# Mutations at a nanobody interface with an RNA ligase partner protein

A helix-borne phenylalanine, ringed by hydrophobic side chains of the nanobody (VHH) binder, marks the binding site on the target, an RNA ligase partner protein from Bacteria candidate phyla. All structures and changes in binding described here are predicted, not measured.

Target sequence: MENIILDTGVFVGQFFGKSPIESFNNFLSLIAKNKGHRFYMPPSVLEELKKFIDESDIGIKSLNVLRIKAPKKHELSVPAYFLYTFVTDMRKRIDKGLRIAENATRSDGKMDEIIKSLRATYREVMREGIIDSKEDVDLLLLAKELNGILVTADKGLTFWAQELGIPTLEPEEVKIRLTQVSGDR

Starting nanobody: QVQLVESGGGLVQPGGSLRLSCAASGFSFRIIGMGWYRQAPGKQRELVARFITGGYTKYADSVKGRFTISGDNAKNTVYLQMNSLKPEDTAVYYCNALAFRPGHYTSSDEYWGQGTQVTVSS

Modelled complex:
Amino acid sequence: MENIILDTGVFVGQFFGKSPIESFNNFLSLIAKNKGHRFYMPPSVLEELKKFIDESDIGIKSLNVLRIKAPKKHELSVPAYFLYTFVTDMRKRIDKGLRIAENATRSDGKMDEIIKSLRATYREVMREGIIDSKEDVDLLLLAKELNGILVTADKGLTFWAQELGIPTLEPEEVKIRLTQVSGDR
Amino acid sequence: QVQLVESGGGLVQPGGSLRLSCAASGFSFRIIGMGWYRQAPGKQRELVARFITGGYTKYADSVKGRFTISGDNAKNTVYLQMNSLKPEDTAVYYCNALAFRPGHYTSSDEYWGQGTQVTVSS
């Protein structure tokens, strides 16, 4: 029995359909007869998904095949090296942010344009490969708790999953695996 | 350079109508949803209506049946048709966009316009 942890990207991406609701329904159809895997989603990820799919469309029958479970945050352990790596990453981003601000003070041009450019550059640099949301953390911790496989296309989640010893799959790899299982048995 | 530009606000009598529009430009990544929030003086900003790729719409209960959100996918534009306006609809209306950066699908980013004033007064 293999535990699969699903991020928001499985449904809002174009992996299973042209819209979030189409992708969600198609995915549920693929997993409805699967008996080799259990499919999990943290409540925080479900709440994010509800921004794009009406709650009435999720339905009770959909939740028969998706297990909504929060990680046991008070009982889990992570390697101390993870903490060191996380702090090092955060300090590196703080230093980059300072450099971006310093460069803005040396720029020529209108202040409004400089501020707009500063905000754009800062946002891009600070968000590259970061895990900074409760959804990110919940996904990693739930996968750790369940000894599961994390399905994500996010480079940041993939990196930090590796630091925690969590195997990952791209959404397309899951689609192929589920299609073969559905067709064979 | 990401920009959301609202238009169509103004002064109207109770029972009247207005149509708001919002055009998004400068996005190098996929916009998944667009919508409208409003904020009256001294109150928190609240969702009015949201339009999601694929035609899904969501409305605040206070505007259901009176307001209609629609989109023009070709122009990254969203419209809010406001009918049967009431004094309590008086607020600054903000356009909002939900988008994912390439490779970052765990949570969406929000983008905001400058706002347009809607005043409903007898």

Numbering is sequential along each chain and follows no antibody scheme. The phenylalanine is target Phe52, which meets binder Ile32 in CDR1, Ile52 and Tyr56 in CDR2, and Leu98 and Phe100 in CDR3. CDR3 also reaches target Arg127 and an acidic patch that includes Glu135, Asp136 and Asp154. Each candidate carries binder mutations made on the template, the best design so far, and is compared with it.

## The hydrophobic centre and the CDR3 loop

The candidate p.Ile52Asn/p.Phe100Tyr/p.Arg101Lys alters two neighbours of target Phe52: binder Ile52, which also touches target Pro20, and binder Phe100, which also touches target Val12. Binder Arg101 hydrogen-bonds to the backbone of target Arg127. The combination is predicted to reduce affinity greatly. No reliable pose emerges; added polarity in a hydrophobic cluster is a plausible cause, though no mutation is isolated.

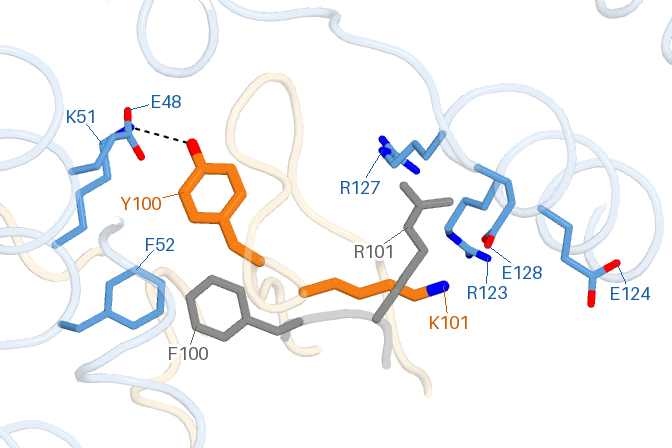
Mutations p.Phe100Tyr/p.Arg101Lys, with old side chains in gray, new ones in orange, and target residues, including Phe52 and Arg127, in blue. In every panel, a dashed line is a polar contact in that particular model; only those that persist from model to model count as bonds in the text.

In p.Tyr56Val/p.Gly103Ile/p.Ser107Glu, the original tyrosine lies against target Phe52, Ile53 and Asp54, hydrogen-bonding to the last. The CDR3 glycine grazes target Ala153 to Lys155, and the serine grazes target Glu48, Ser133 and Glu135. Prediction places this candidate far below the template. Its position on the target is uncertain, so lost aromatic packing, a crowded loop and repulsion between glutamates all remain possible reasons.

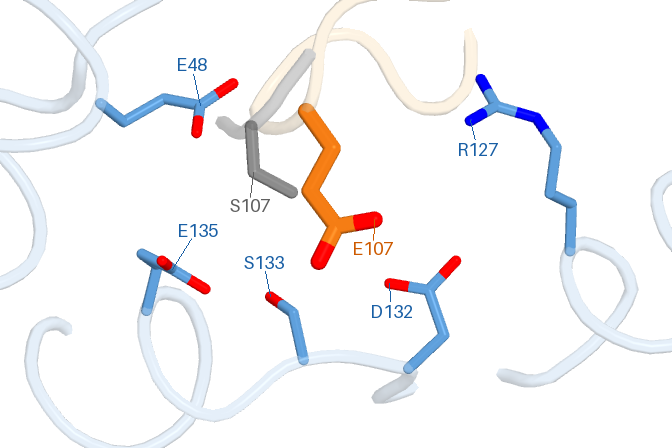
Mutation p.Ser107Glu beside target Glu48, Asp132 and Glu135.

The mutation p.Tyr111Asp replaces a ring at the end of CDR3 that only brushes target Arg123. With it, the nanobody is expected to bind far worse. The complex cannot be modelled reliably, and so light a contact does not explain the loss. The ring may instead support the loop's shape.

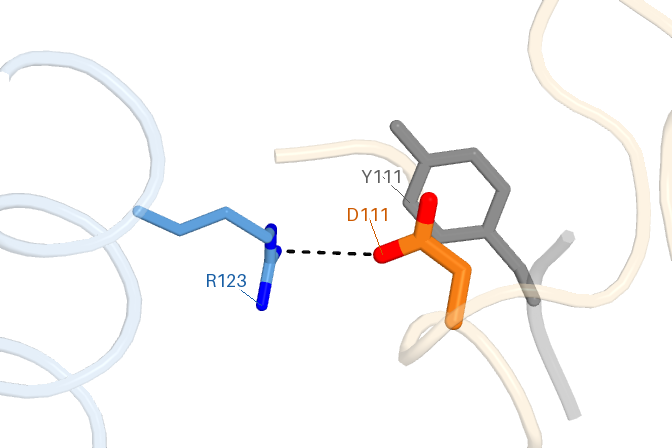
Mutation p.Tyr111Asp beside target Arg123.

The candidate p.Leu98Phe/p.Gly103Tyr/p.Ser107Gln enlarges three CDR3 residues: the leucine against target Phe52, and the glycine and serine that skim the acidic patch. The computed effect is strongly unfavorable, with no dependable pose. Both candidates that put bulky or long side chains at binder positions 103 and 107 fare badly, suggesting limited room at one or both.

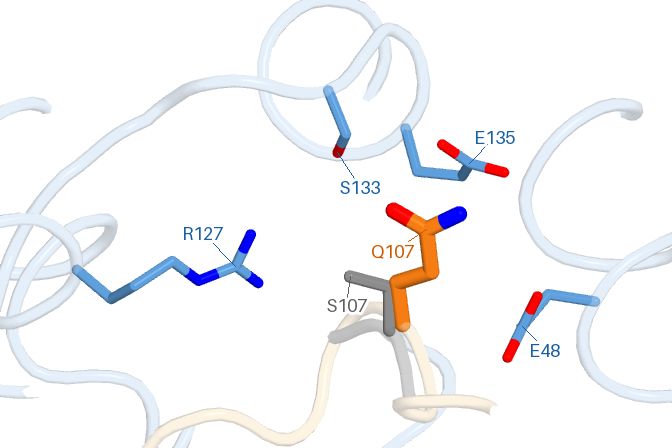
Mutation p.Ser107Gln among target Glu48, Arg127, Ser133 and Glu135.

In p.Tyr105Val/p.Tyr111Trp, the first tyrosine rests on target Gly9 and Val12 and bonds through its backbone to target Asp154, while the second brushes target Arg123. The result is a predicted loss of affinity. Binder Val105 keeps that bond and adds one to target Gly9 but leaves target Val12. Binder Trp111 leans on target Arg123, and binder Arg101 releases target Arg127. Valine may fill its site too poorly, although the mutations are not separated.

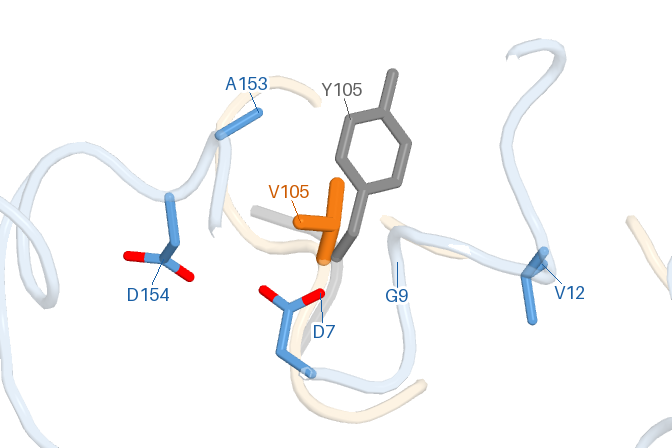
Mutation p.Tyr105Val near target Gly9, Val12 and Asp154.

The mutation p.Arg101Ser removes an arginine that touches target Arg127 and bonds to its backbone, holding two positive charges close together. The modelled verdict is inconsequential, and the template stays. The serine makes no lasting target contact, so relief from repulsion may offset the lost interactions.

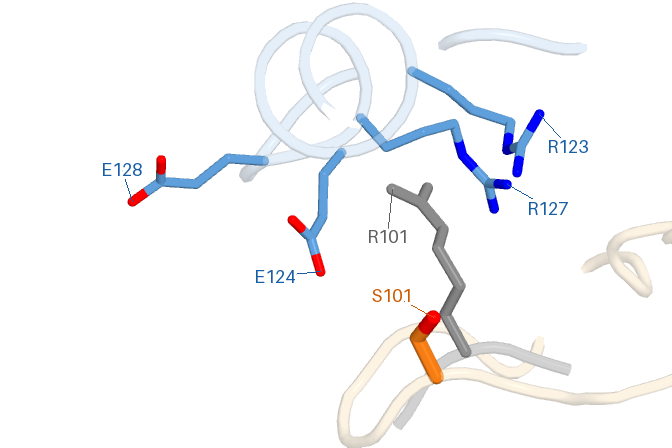
Mutation p.Arg101Ser near target Arg123, Glu124 and Arg127.

## The Pro20 edge and the acidic patch of the target

The mutation p.Ile52Trp enlarges the CDR2 residue that contacts target Pro20 and Phe52. It is predicted to be an affinity-reducing change. No trustworthy pose results, and the double ring is possibly too large for the space.

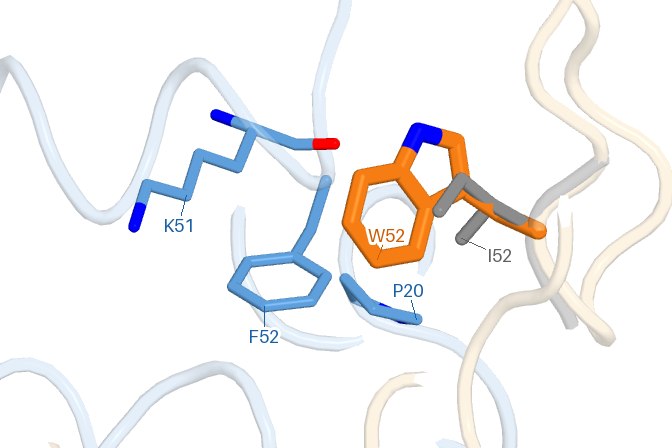
Mutation p.Ile52Trp, laid onto the template's pose, with target Pro20, Lys51 and Phe52.

The candidate p.Thr53Ile/p.Arg101Pro/p.Tyr105Trp changes a CDR2 threonine that grazes target Ser19 and Pro20, the arginine beside target Arg127, and the tyrosine on target Gly9 and Val12. Prediction places it above the template, which it replaces. Binder Ile53 settles on target Pro20. Binder Trp105 keeps the tyrosine's contacts, extends to target Gly13, Ala153 and Asp154, and forms a backbone hydrogen bond with target Gly9. Binder Pro101 has no steady partner, but binder His104 and Ser107 now bond to target Arg127. Broader packing probably outweighs some contact lost by binder Tyr56, though no single mutation can take the credit.

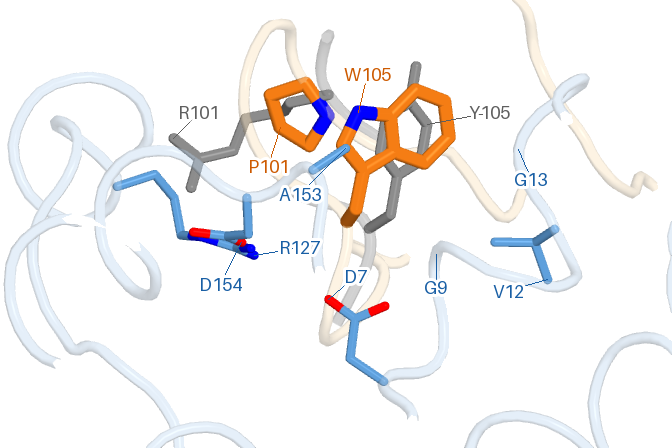
Mutations p.Arg101Pro/p.Tyr105Trp with target Gly9, Val12, Arg127 and Asp154.

In p.Ile53Leu/p.Thr106Ala, the isoleucine sits on target Pro20, while the CDR3 threonine lies against target Glu135 and Asp136 and hydrogen-bonds to Asp136 and Asp154. This nanobody is expected to bind worse. The leucine only skims the surface, and the alanine keeps just a backbone bond to target Thr8. Losing a hydroxyl among carboxylates is a likely cost, and looser CDR2 packing may add to it.

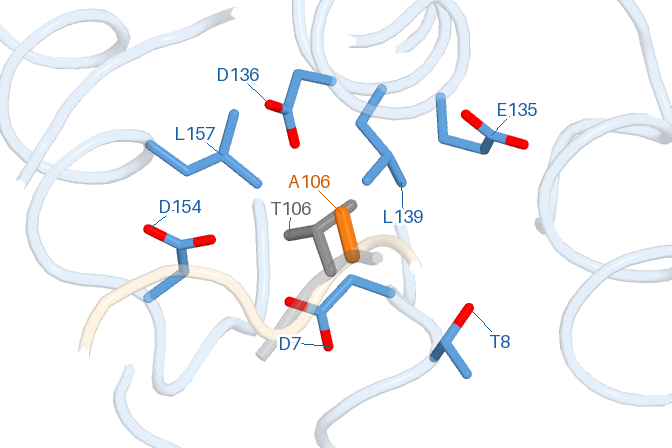
Mutation p.Thr106Ala among target Thr8, Glu135, Asp136 and Asp154.

The mutation p.Ile52Phe puts a single ring where isoleucine touches target Pro20 and Phe52. Its computed effect is neutral, and it is not retained. The ring keeps target Phe52 but loses Pro20, while binder Ile53 shifts to target Gln14 and binder Lys58 reaches target Asp54. These exchanges appear to cancel.

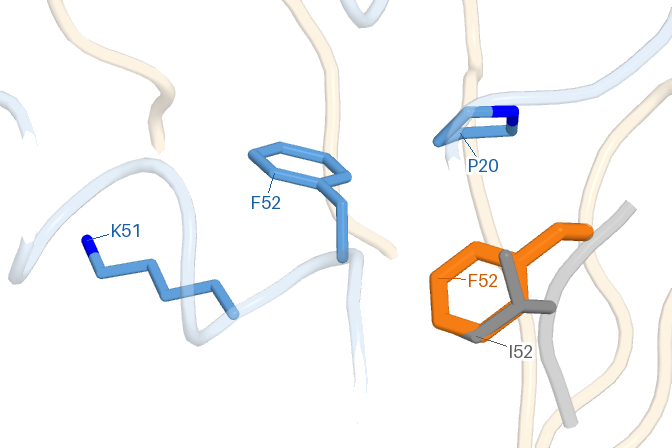
Mutation p.Ile52Phe beside target Pro20, Lys51 and Phe52.

The mutation p.Ser107Thr adds a methyl group to a residue whose backbone bonds to target Arg127. It gives a predicted affinity gain and enters the template. The threonine keeps that bond and fits against target Glu48 and Glu135, while binder Tyr56 regains target Phe52 and Ile53. A small branched side chain seems to fill space that may not accommodate the longer glutamate or glutamine.

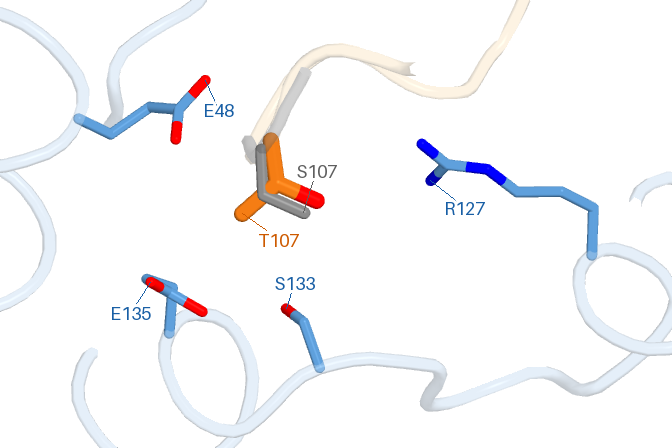
Mutation p.Ser107Thr with target Glu48, Arg127 and Glu135.

## Around target Phe52 and Arg123

The candidate p.Phe29Tyr/p.Gly33Ala changes two CDR1 residues that lack persistent target contacts. The modelled verdict is beneficial, and both mutations are carried forward. Binder Ala33 joins the cluster on target Phe52, and binder Tyr29 lightly touches target Arg123 and Glu124. Elsewhere, binder Arg50 gains a hydrogen bond to the target backbone and binder Arg30 loses one. The added methyl plausibly fills a gap, but either mutation could be responsible.

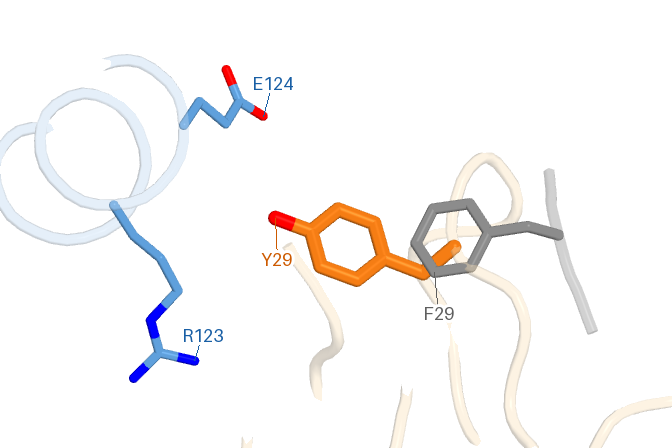
Mutation p.Phe29Tyr near target Arg123 and Glu124.

In p.Phe100Leu/p.Tyr111Trp, the phenylalanine spans target Val12 and Phe52, and the tyrosine by now lies along target Arg123 and hydrogen-bonds to it. The pair is predicted to be affinity-neutral and is not adopted. The leucine hardly reaches target Val12, whereas the tryptophan covers target Ala120 and Arg123. A gain at the rim may mask a loss at the centre.

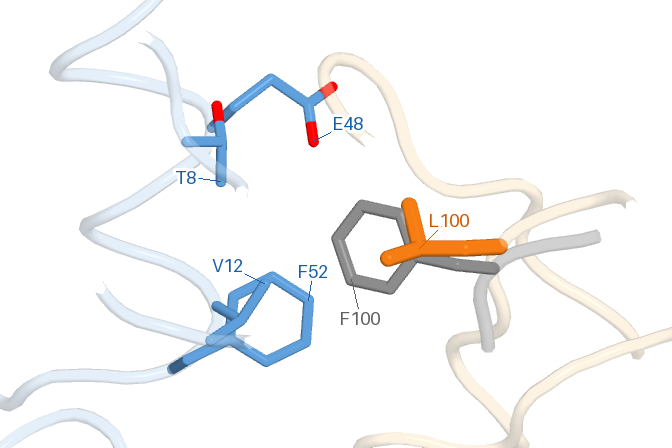
Mutation p.Phe100Leu with target Thr8, Val12 and Phe52.

The mutation p.Ile53Tyr replaces a side chain that now rests on target Gln14 and Pro20. Prediction places it below the template. The tyrosine makes only glancing contact with target Gln14, Lys18, Ser19 and Pro20, suggesting that a long ring cannot seat where the compact isoleucine does.

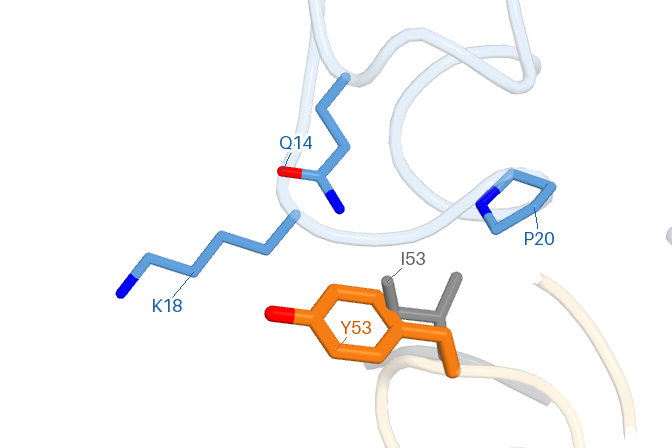
Mutation p.Ile53Tyr near target Gln14, Lys18 and Pro20.

The candidate p.Ser28Gly/p.Leu98Phe alters a CDR1 serine with no regular target partner and the leucine against target Lys51 and Phe52. It is expected to bind better and becomes the template. Binder Phe98 keeps both neighbours, binder Gly28 stays free of the target, and binder Ile32 gains target Val12. The larger ring may pack more fully, although an effect of glycine on the loop cannot be excluded. The earlier loss with p.Leu98Phe therefore probably stems from the accompanying mutations.

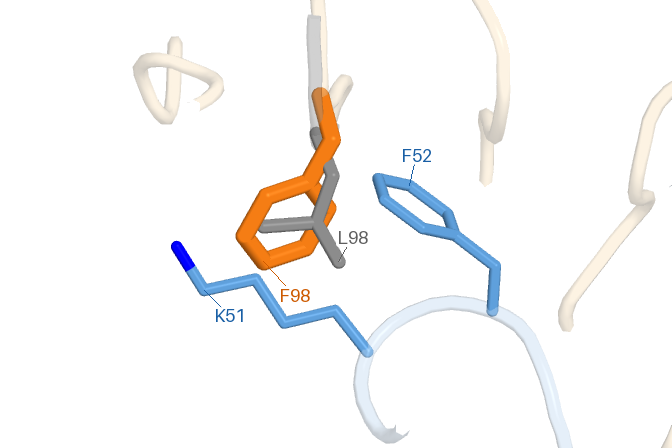
Mutation p.Leu98Phe beside target Lys51 and Phe52.

## The CDR2 and CDR3 tips

In p.Ile53Ser/p.His104Arg, the isoleucine touches target Gln14 and Pro20, and the histidine hydrogen-bonds to target Asp132 and the Arg127 backbone. The computed call is neutral, leaving the template unchanged. The serine bonds to target Gln14, and the arginine forms salt bridges with target Asp132, Asp136 and Asp154. Repulsion from target Arg127, reduced CDR2 packing and the lost bond between binder Thr106 and target Asp136 may offset these additions.

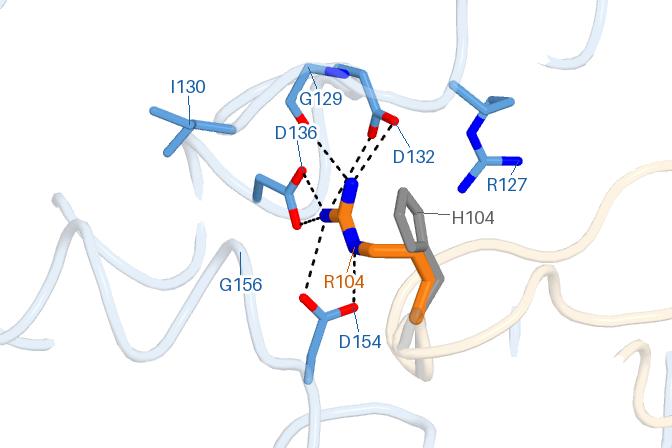
Mutation p.His104Arg among target Arg127, Asp132, Asp136 and Asp154.

The candidate p.Ile53Arg/p.Gly54Trp/p.Trp105Lys changes the same isoleucine, a glycine that grazes target Lys18 and Ser19, and the tryptophan that spans target Gly9, Val12, Gly13, Ala153 and Asp154. The result is a large predicted loss of affinity. Binder Trp54 spreads over target Gln14 and Lys18 to Pro20, but binder Arg53 finds no stable partner and binder Ile52 loses its packing. Binder Lys105 turns to a salt bridge with target Asp132. The new contacts apparently cannot replace the packing lost in both loops.

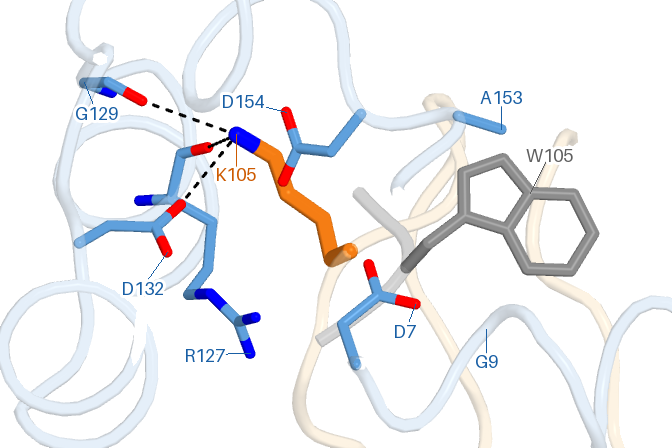
Mutation p.Trp105Lys with target Gly9, Asp132 and Asp154.

## The whole interface

The best design carries p.Ser28Gly/p.Phe29Tyr/p.Gly33Ala/p.Thr53Ile/p.Leu98Phe/p.Arg101Pro/p.Tyr105Trp/p.Ser107Thr. It is predicted to bind far better than the starting nanobody, and its interface is modelled with confidence.

Final nanobody: QVQLVESGGGLVQPGGSLRLSCAASGFGYRIIAMGWYRQAPGKQRELVARFIIGGYTKYADSVKGRFTISGDNAKNTVYLQMNSLKPEDTAVYYCNAFAFPPGHWTTSDEYWGQGTQVTVSS

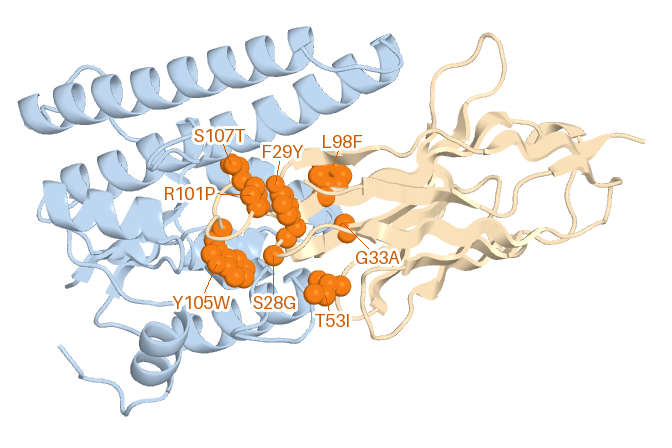
The final complex, with the target in pale blue, the binder in pale orange, and side chains that differ from the start as orange spheres.

The predictions favor a close hydrophobic enclosure of target Phe52, built from binder Ile32, Ala33, Ile52, Phe98 and Phe100, with compact Ile53 covering target Gln14 and Pro20. In CDR3 they favor a large aromatic at 105, across target Gly9 and Val12, and small hydroxyl-bearing residues at 106 to 108 against the target's carboxylates. At the rim, binder Asp109 pairs with target Arg127, binder Tyr29 bonds to target Glu124, and an aromatic at binder position 111 rests on target Arg123. Binder position 101 does not need its positive charge.

The predictions disfavor tryptophan at binder position 52, tyrosine at 53 and, most strongly, aspartate at 111. With less certainty, because the mutations come in groups, they also argue against bulk at 103, long side chains at 107, and loss of the ring at 105 or the hydroxyl at 106. Although much of the site is acidic, candidates that gain salt bridges while giving up packing show no predicted improvement.